Mutating an antibody Fv against a bacterial PH domain-containing protein

The site posed a problem of mixed chemistry. An exposed loop of leucine and phenylalanine lay between strands rich in lysine, with arginine and glutamate nearby, so a binder had to cover a greasy patch while accommodating the charges around it. The target was a PH domain-containing protein from Eubacteriales, possibly just one domain of it. All structures and effects described here were computed, and none was confirmed by experiment.

Target sequence: MGAQYVKEFNADLGELSLLAGGKHWKRFHASKIIKFQRTTGIKKILFFSKPVERIEVHVQGEDAPYIIEKGIIKDDFQWIVDVLKRFAEKNKVPFNE

Starting Fv: VH: QVQLVQSGAEVKKPGSSVKVSCKASGGSISDFAISWVRQAPGQGLEWMGWIVPDFDATNYAQKFQGRVIITADESSNTAYMELNSLKSEDTAVYYCAKVPWYTWEDSGSSSGNAFDIWGQGTMVTVSS VL: DIVLTQTPLSLPVSLGDQASISCRSSQSLDDSDDEIELHWYLQKPGQSPKLLIYKVSNRASGVPDRFSGSGSGTDFTLKISRVEAEDLGVYFCSQVTSSGRYTFGAGTKLELK

Predicted complex (target, then binder):
């Protein structure tokens, strides 16, 4: 699989758990998370466009970020934003918007 | 970083078909377009077509219309180019290349519709 | 069908020379768009092409500032202020129309005298 689209996540204290690409949970200590990158706007590829709202989770040692995207993950997206912002603040991880 | 890794070299007889794969890593093919470009020995680059999987869209160069089929399998993060009714003049290296996505706010600072990442190429030889 | 004509097809140089490569389009690329989709690629011997210059004048990541692009309308130029051995190879210009159709120039081989 290319970039890992997240189906479920759990953020607890200093650990982020992601269910992406398959059936296996991956756990990351906050110290391994480089940044969260939020993207909101109109996505363009060639001459096509559509709305996009996602959070990328960039992890040390991973070649690709994990993708939490509105419309793919089941949870309410604003709730996800709030949870990850609190996790990032508590663990001193950059959260870029 | 996105990487594109292509299937291995192939030797084909005239009249047959070839299907070359292009597997992406470091990004999802749902987030970009995959273009196919070929290069005959000692010759220049020739655009064949592209696929935009997220929009279910394809476009083919007029020269290849009716002979080329470009597809994508998002579950395997792999694009494919199939060229039918092969002739000796189809002997070439076949490249896949990526066109990135960007947001409207970033359009001025993006590479636009350039091919920013290329696969390693797949040699297809058509001979009797 | 926008045809890109590159000149020269072969450009022999000595290291340290200035080099200039031309790409001329059969139609103006200034089609009411602020950004012209004219790009340059370098293919070094035995390698895949790599993006060098995008949208006329912007250097791709990692491209040294001795490379510069310019032009408008139908006339575009790639310049190398001081050629180094790593710059040798074939340079291609490319464009894409609003219809999504790409074309390439025939290439300019930059080679040692």
């Amino acid at each position: 699989m290319g970039a890992q689209y997240v189906k479920e996540f759990n953020a607890d204290l200093g650990e982020l758990s992601l269910l992406a690409g398959g059936k296996h949970w991956k756990r990351f200590h906050a110290s391994k998370i480089i940044k969260f990158q939020r993207t909101t706007g109109i996505k363009k590829i060639l001459f096509f466009s559509k709305p996009v709202e996602r959070i990328e989770v960039h992890v040390q040692g991973e070649d690709a970020p994990y993708i939490i995207e509105k419309g793919i993950i089941k949870d309410d997206f604003q709730w996800i934003v709030d949870v990850l912002k609190r996790f990032a603040e508590k663990n001193k991880v950059p959260f870029n918007e | 970083q996105v990487q594109l890794v292509q299937s291995g070299a192939e030797v084909k007889k005239p009249g047959s078909s070839v299907k070359v794969s292009c597997k992406a890593s470091g990004g999802s093919i749902s987030d970009f377009a995959i273009s196919w470009v070929r290069q005959a020995p000692g010759q220049g680059l020739e655009w064949m077509g592209w696929i935009v999987p997220d929009f279910d869209a394809t476009n083919y160069a007029q020269k290849f219309q009716g002979r080329v089929i470009i597809t994508a399998d998002e579950s395997s993060n792999t694009a494919y180019m199939e060229l039918n009714s092969l002739k000796s003049e189809d002997t070439a290296v076949y490249y896949c290349a990526k066109v990135p996505w960007y947001t409207w706010e970033d359009s001025g600072s993006s590479s636009g519709n350039a091919f920013d990442i290329w696969g390693q190429g797949t040699m297809v030889t058509v001979s009797s | 069908d926008i045809v890109l004509t590159q000149t020269p097809l072969s450009l022999p140089v000595s290291l340290g020379d200035q080099a200039s490569i031309s790409c001329r389009s059969s139609q103006s690329l200034d089609d009411s768009d602020d950004e012209i989709e004219l790009h340059w690629y370098l293919q070094k011997p035995g390698q895949s092409p790599k993006l060098l210059i995008y949208k006329v004048s912007n250097r791709a990541s990692g491209v040294p500032d001795r490379f510069s692009g310019s032009g408008s309308g139908t006339d575009f130029t790639l310049k190398i202020s001081r050629v180094e051995a790593e710059d040798l190879g074939v340079y291609f210009c490319s464009q894409v129309t609003s219809s999504g159709r790409y074309t390439f120039g025939a290439g300019t081989k930059l080679e040692l005298k």

Binder residues carry the prefix H: for the heavy chain or L: for the light chain, and unprefixed residues belong to the target. Numbering runs sequentially along each chain and follows no antibody scheme. Each candidate was built on, and compared with, the template, meaning the best design up to that point.

In the starting model, H:Ala33, H:Trp50, H:Val52 and H:Phe55 helped surround the hydrophobic stretch from Ile45 to Phe48. H:Asp31 and H:Asp54 faced basic side chains, while CDR-H3 lay along the strand holding Ile42 and Lys44.

1. For the candidate carrying H:p.Asp31Gly and H:p.Phe55Leu, binding was predicted to be worse. In CDR-H1, H:Asp31 had formed salt bridges with Lys43 and Arg54 and a hydrogen bond to Tyr5, despite sitting near the like charge of Glu69. In CDR-H2, H:Phe55 had rested against Ile45, Phe48, Ser49 and Lys50. Glycine removed a charge and leucine an aromatic face, but the candidate could not be placed reliably on the target, and either loss might have mattered. The template stayed unchanged.

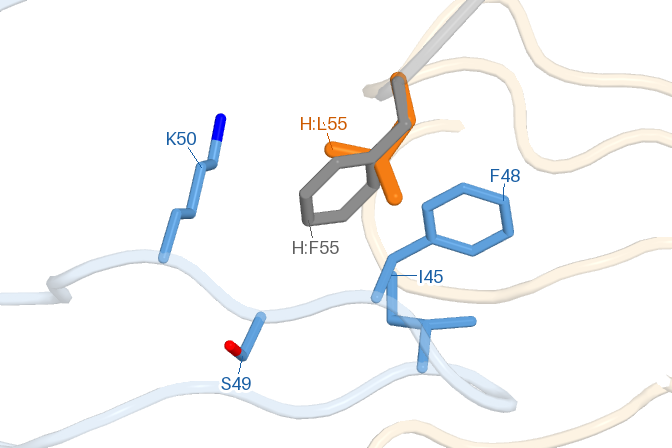
H:p.Phe55Leu laid onto the template's pose beside Ile45, Phe48, Ser49 and Lys50, with the old side chain in gray, the new one in orange and target residues in blue. The close-ups each come from a single predicted structure, whose polar contacts are dashed; the description keeps to bonds found in a majority of the models.

2. When H:p.Trp104Phe was introduced, the predicted complex was weaker. This CDR-H3 tryptophan had leaned on Lys44 and made a main-chain hydrogen bond with Ile42. No dependable pose emerged with phenylalanine. Since it offered the same backbone groups, the larger indole ring may have been what held the loop against the strand. The tryptophan was retained.

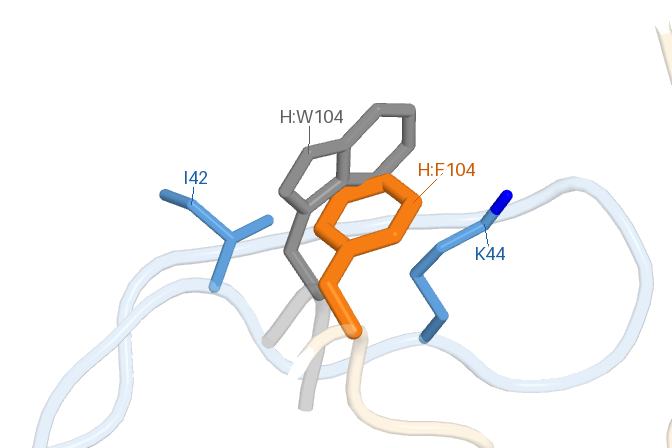
H:p.Trp104Phe laid onto the template's pose, with Ile42 and Lys44.

3. With L:p.Gly100Tyr, predicted binding moved in neither direction appreciably. The glycine in CDR-L3 had only grazed Phe47, whereas tyrosine packed against it. Pairing aromatic rings is often favorable, but here the gain may have been offset by the loss of glycine's backbone freedom. The mutation was not carried forward.

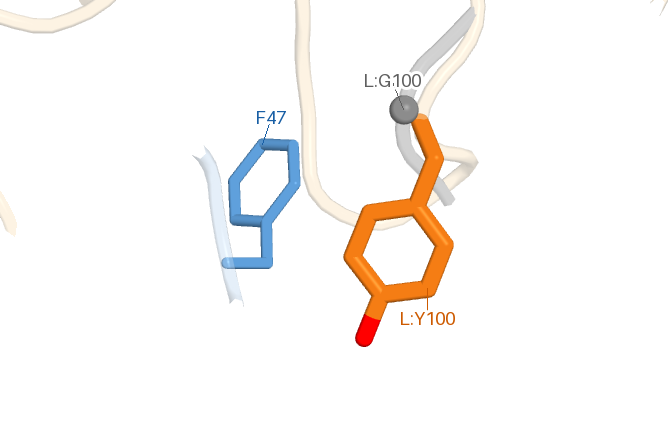
L:p.Gly100Tyr beside Phe47, with the template laid onto the candidate's pose.

4. For the H:p.Ser30Tyr candidate, the modelled interface bound better. Serine and tyrosine at this CDR-H1 position made the same backbone hydrogen bond to Lys43, so the contacts did not explain the gain. This candidate became the template.

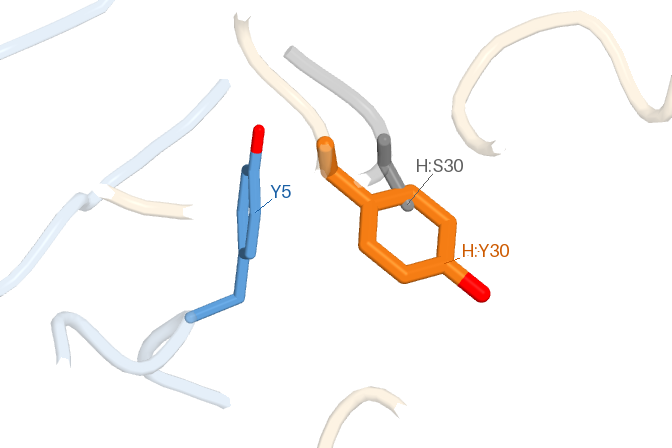
H:p.Ser30Tyr shown with the target's Tyr5.

5. When H:p.Asp31Asn and L:p.Ser98Tyr were introduced together, the complex was predicted to be far weaker, and its geometry became uncertain. H:Asp31 had been paired with Lys43 and Arg54, while L:Ser98 in CDR-L3 had merely brushed Phe47. The candidate both neutralized an acid and added bulk near the hydrophobic loop, and taken alone it could not distinguish those effects. Both mutations were dropped.

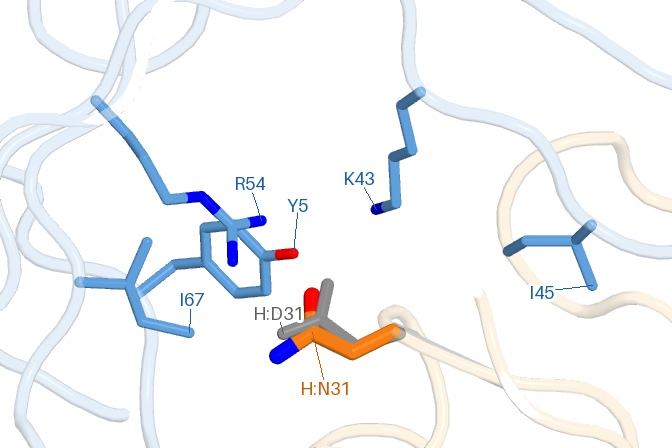
H:p.Asp31Asn laid onto the template's pose, among Tyr5, Lys43, Ile45, Arg54 and Ile67.

6. With H:p.Asp31Asn alone, predicted binding fell steeply, and no trustworthy pose was found. Asparagine is about the size of aspartate and can still form hydrogen bonds, but it cannot make salt bridges with Lys43 and Arg54. The negative charge therefore seemed to be what this template needed, and its removal was enough to account for the previous result. Aspartate stayed.

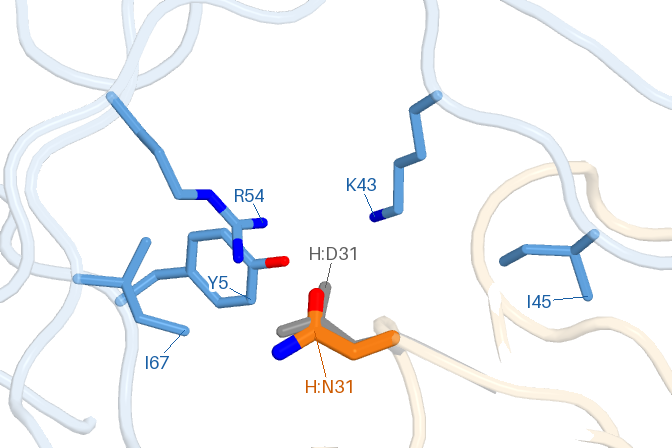
The single mutation H:p.Asp31Asn on the template's pose, with Tyr5, Lys43 and Arg54 among its neighbors.

7. For the H:p.Ala33Met candidate, the interface was computed to bind worse. The CDR-H1 alanine had sat against Leu46, and methionine reached Ile45 as well. Elsewhere, however, H:Tyr30 lost its backbone hydrogen bond to Lys43, H:Val99 left Leu46, and L:Val96 left Phe47. The longer side chain probably acted as a wedge in an already snug space, so its extra contact came at its neighbors' expense. The template kept alanine.

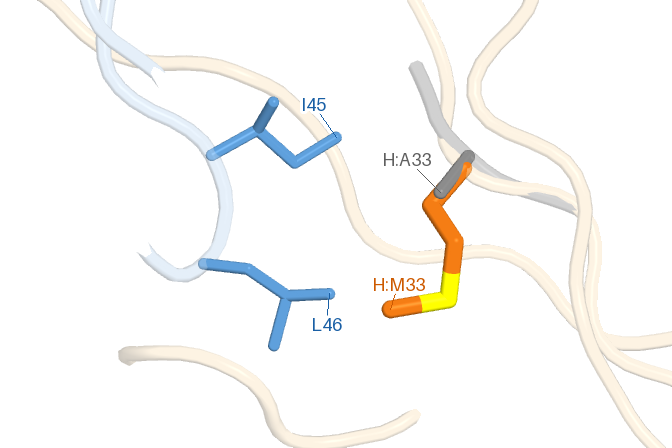
H:p.Ala33Met beside Ile45 and Leu46, with the template laid onto the candidate's pose.

8. When H:p.Phe55Leu was combined with H:p.Asn113Ala, the modelled complex was weaker. Leucine held on to Phe48 but lost the ring's contacts with Ile45, Ser49 and Lys50. In CDR-H3, alanine scarcely reached Leu46, against which asparagine had packed. H:Ala33 also moved from Leu46 to Ile45, H:Ala57 left Phe48, and H:Trp101 gained contact with Lys44 and Lys50. Thinner coverage of the hydrophobic loop was a plausible cause, though neither mutation was isolated. Neither was kept.

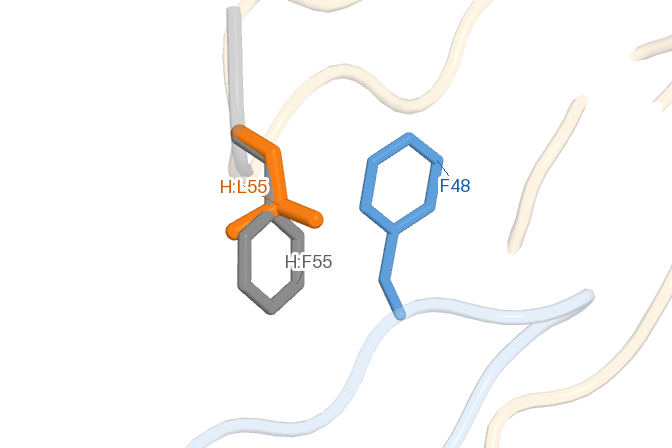
H:p.Phe55Leu beside Phe48, with the template laid onto the candidate's pose.

9. With H:p.Tyr30His and H:p.Asn113Tyr, predicted binding rose. Histidine packed against Tyr5, although the backbone hydrogen bond from position 30 to Lys43 was lost. H:Tyr113 preserved the packing on Leu46, extended it to Phe47, and hydrogen bonded to the Leu46 backbone. Tyrosine seemed well suited to an exposed loop, with a ring for the greasy side chains and a hydroxyl for the main chain. The credit could not be divided between the mutations, and both entered the template.

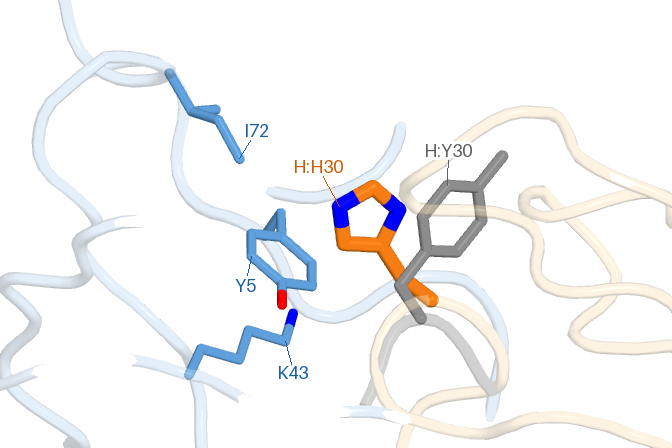
H:p.Tyr30His shown with Tyr5, Lys43 and Ile72.

10. For the candidate carrying H:p.Asp31Asn and H:p.Tyr102Arg, binding was predicted to be much worse, with no reliable pose. H:Asp31 had been engaging Tyr5, Lys43 and Arg54, and H:Tyr102 in CDR-H3 had packed on Lys44 while hydrogen bonding to it, backbone to backbone. Arginine would have brought positive charge toward a lysine, but the asparagine had already been damaging alone, so the arginine's share remained unknown. The template was unchanged.

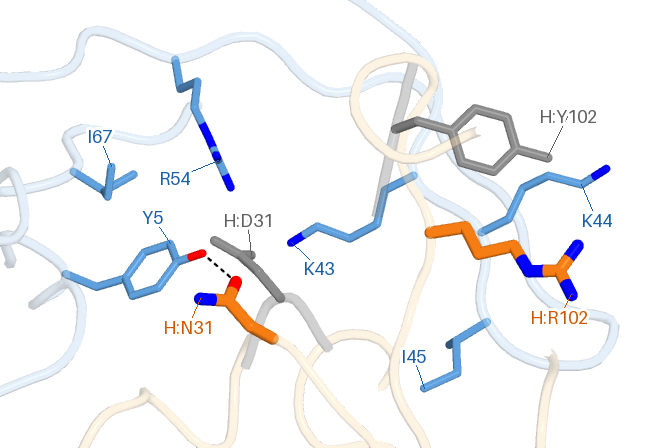
H:p.Asp31Asn and H:p.Tyr102Arg, with target residues including Tyr5, Lys43, Lys44 and Arg54.

11. When H:p.Phe55Tyr and H:p.Trp101Ser were introduced, the computed complex was weaker. Tyrosine still lay against Phe48 and Lys50, and it exchanged packing on Ser49 for a hydrogen bond to that residue's backbone. In CDR-H3, H:Trp101 had covered Lys43, Ile45 and Arg54, whereas serine only skimmed Lys44 and Ile45. H:His30 gained a backbone hydrogen bond to Lys43. The new polar contacts may have failed to repay the lost packing, but the mutations were not tested separately. Both were discarded.

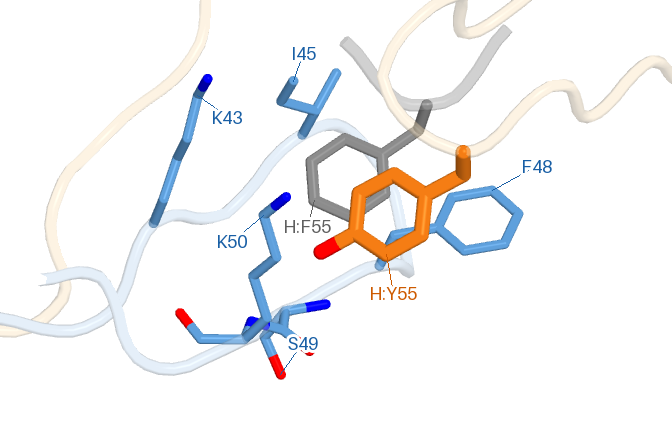
H:p.Phe55Tyr shown with Lys43, Ile45, Phe48, Ser49 and Lys50.

12. With H:p.Phe55Leu and H:p.Tyr102Ser, predicted binding dropped sharply, and the binder's placement could not be trusted. The candidate removed the ring that lay over Phe48, Ser49 and Lys50 as well as the ring that lay along Lys44. Aromatic faces pack well against the hydrocarbon stems of lysines, so both losses may have contributed. The template kept both residues.

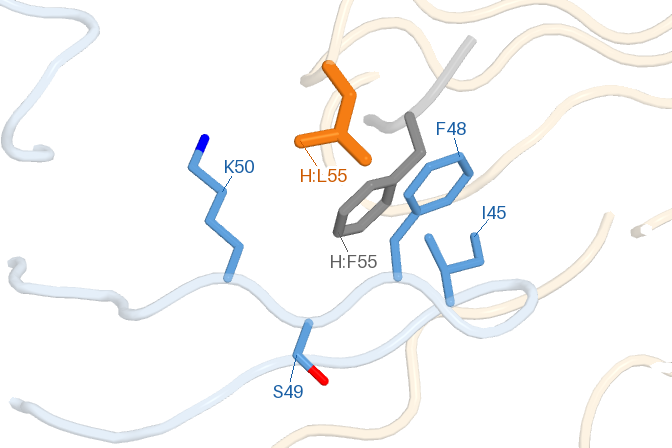
H:p.Phe55Leu shown with Ile45, Phe48, Ser49 and Lys50.

13. For the candidate combining H:p.Asp31Asn and H:p.Thr103Asp, the modelled interface bound far worse. H:Thr103 in CDR-H3 had made only glancing contact with Thr39 and Ile42. An acid there restored the binder's net charge, yet no credible pose resulted. This suggested that the position of the charge, beside Lys43 and Arg54, mattered more than the total, although H:Asp103 could have carried a cost of its own. Neither mutation was adopted.

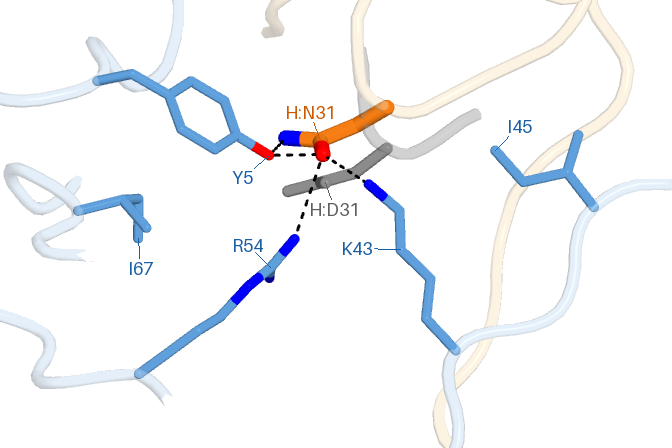
H:p.Asp31Asn shown with Tyr5, Lys43, Ile45, Arg54 and Ile67.

14. When H:p.Asp31Ser and L:p.Tyr102Asn were introduced, the predicted complex was much weaker and had no well-defined pose. Serine, like glycine and asparagine, lacked the charge to pair with Lys43 and Arg54. L:Tyr102 in CDR-L3 had been only at the fringe of Leu46 in this template, making the heavy-chain mutation the likelier cause, though not a demonstrated one. The template stood.

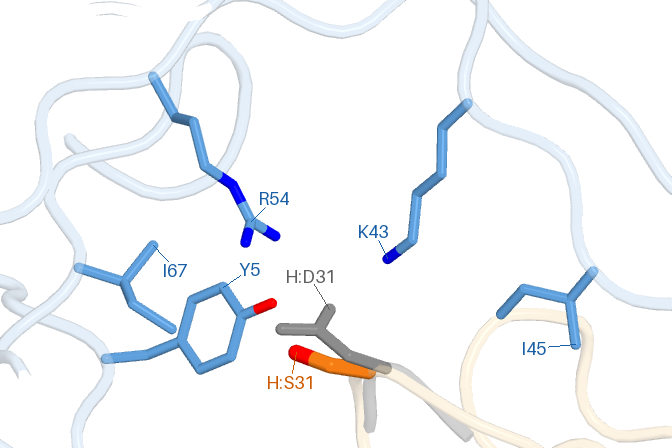
H:p.Asp31Ser laid onto the template's pose, among Tyr5, Lys43, Ile45, Arg54 and Ile67.

15. With H:p.Trp101Asp and L:p.Ser98Asn, predicted binding went up. H:Asp101 made no stable target contact, giving up tryptophan's packing on Lys43, Ile45 and Arg54, and L:Asn98 grazed Phe47 just as serine had. The pose shifted, however. H:Gly26 gained a main-chain hydrogen bond with Gly2, and H:His30 gained packing on Ile72 and a backbone hydrogen bond to Lys43. Meanwhile, H:Asp31 lost its salt bridge to Arg54, and H:Tyr102 let go of Lys44. The gain probably came from this rearrangement, perhaps helped by extra negative charge near a basic surface, but it could not be assigned to either mutation. Both were carried forward.

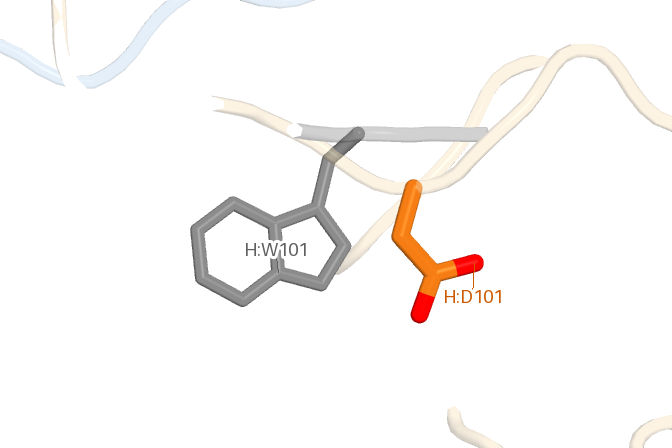
H:p.Trp101Asp with the template laid onto the candidate's pose, and no target residue near enough to be drawn.

Candidate 15 was the best design overall. It differed from the start by H:p.Ser30His, H:p.Trp101Asp, H:p.Asn113Tyr and L:p.Ser98Asn. Its predicted binding was far better than that of the starting Fv, though its modelled interface was only moderately certain.

Final Fv: VH: QVQLVQSGAEVKKPGSSVKVSCKASGGSIHDFAISWVRQAPGQGLEWMGWIVPDFDATNYAQKFQGRVIITADESSNTAYMELNSLKSEDTAVYYCAKVPDYTWEDSGSSSGYAFDIWGQGTMVTVSS VL: DIVLTQTPLSLPVSLGDQASISCRSSQSLDDSDDEIELHWYLQKPGQSPKLLIYKVSNRASGVPDRFSGSGSGTDFTLKISRVEAEDLGVYFCSQVTNSGRYTFGAGTKLELK

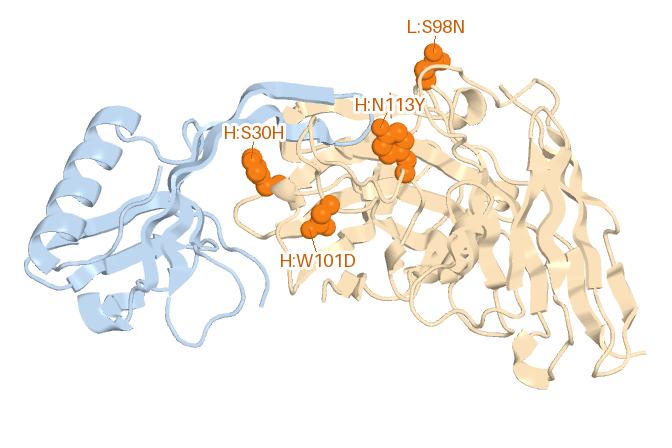
The whole final complex, with the target in pale blue, the binder in pale orange and the side chains that differ from the start as orange spheres.

Taken together, the predictions favored a close hydrophobic fit around Ile45, Leu46, Phe47 and Phe48. H:Trp50, H:Val52, H:Ala57, H:Val99 and L:Val96 lined this region, with a small side chain preferred at H:33. Phenylalanine at H:55 and tyrosine at H:113 completed it, although those positions were only varied alongside others. Along the strand, the models favored tryptophan at H:104 and main-chain pairing, which in the final pose joined H:Thr103 to Lys44 and H:Glu105 to Ile42. There H:Tyr102 covered Lys43 and Ile45 and hydrogen bonded to Arg54.

At the polar edge, the favored design had a ring at H:30, where histidine met Tyr5 and Ile72 and hydrogen bonded to Glu69, and acids at H:31 and H:54. H:Asp54 formed salt bridges with Lys43 and Lys50. Every replacement of H:Asp31 was in a candidate predicted to bind worse, though all preceded the shift in pose, after which it engaged only Tyr5. The predictions argued against neutralizing H:31, crowding H:33 and shrinking H:104, and less directly against trimming the rings at H:55 and H:102.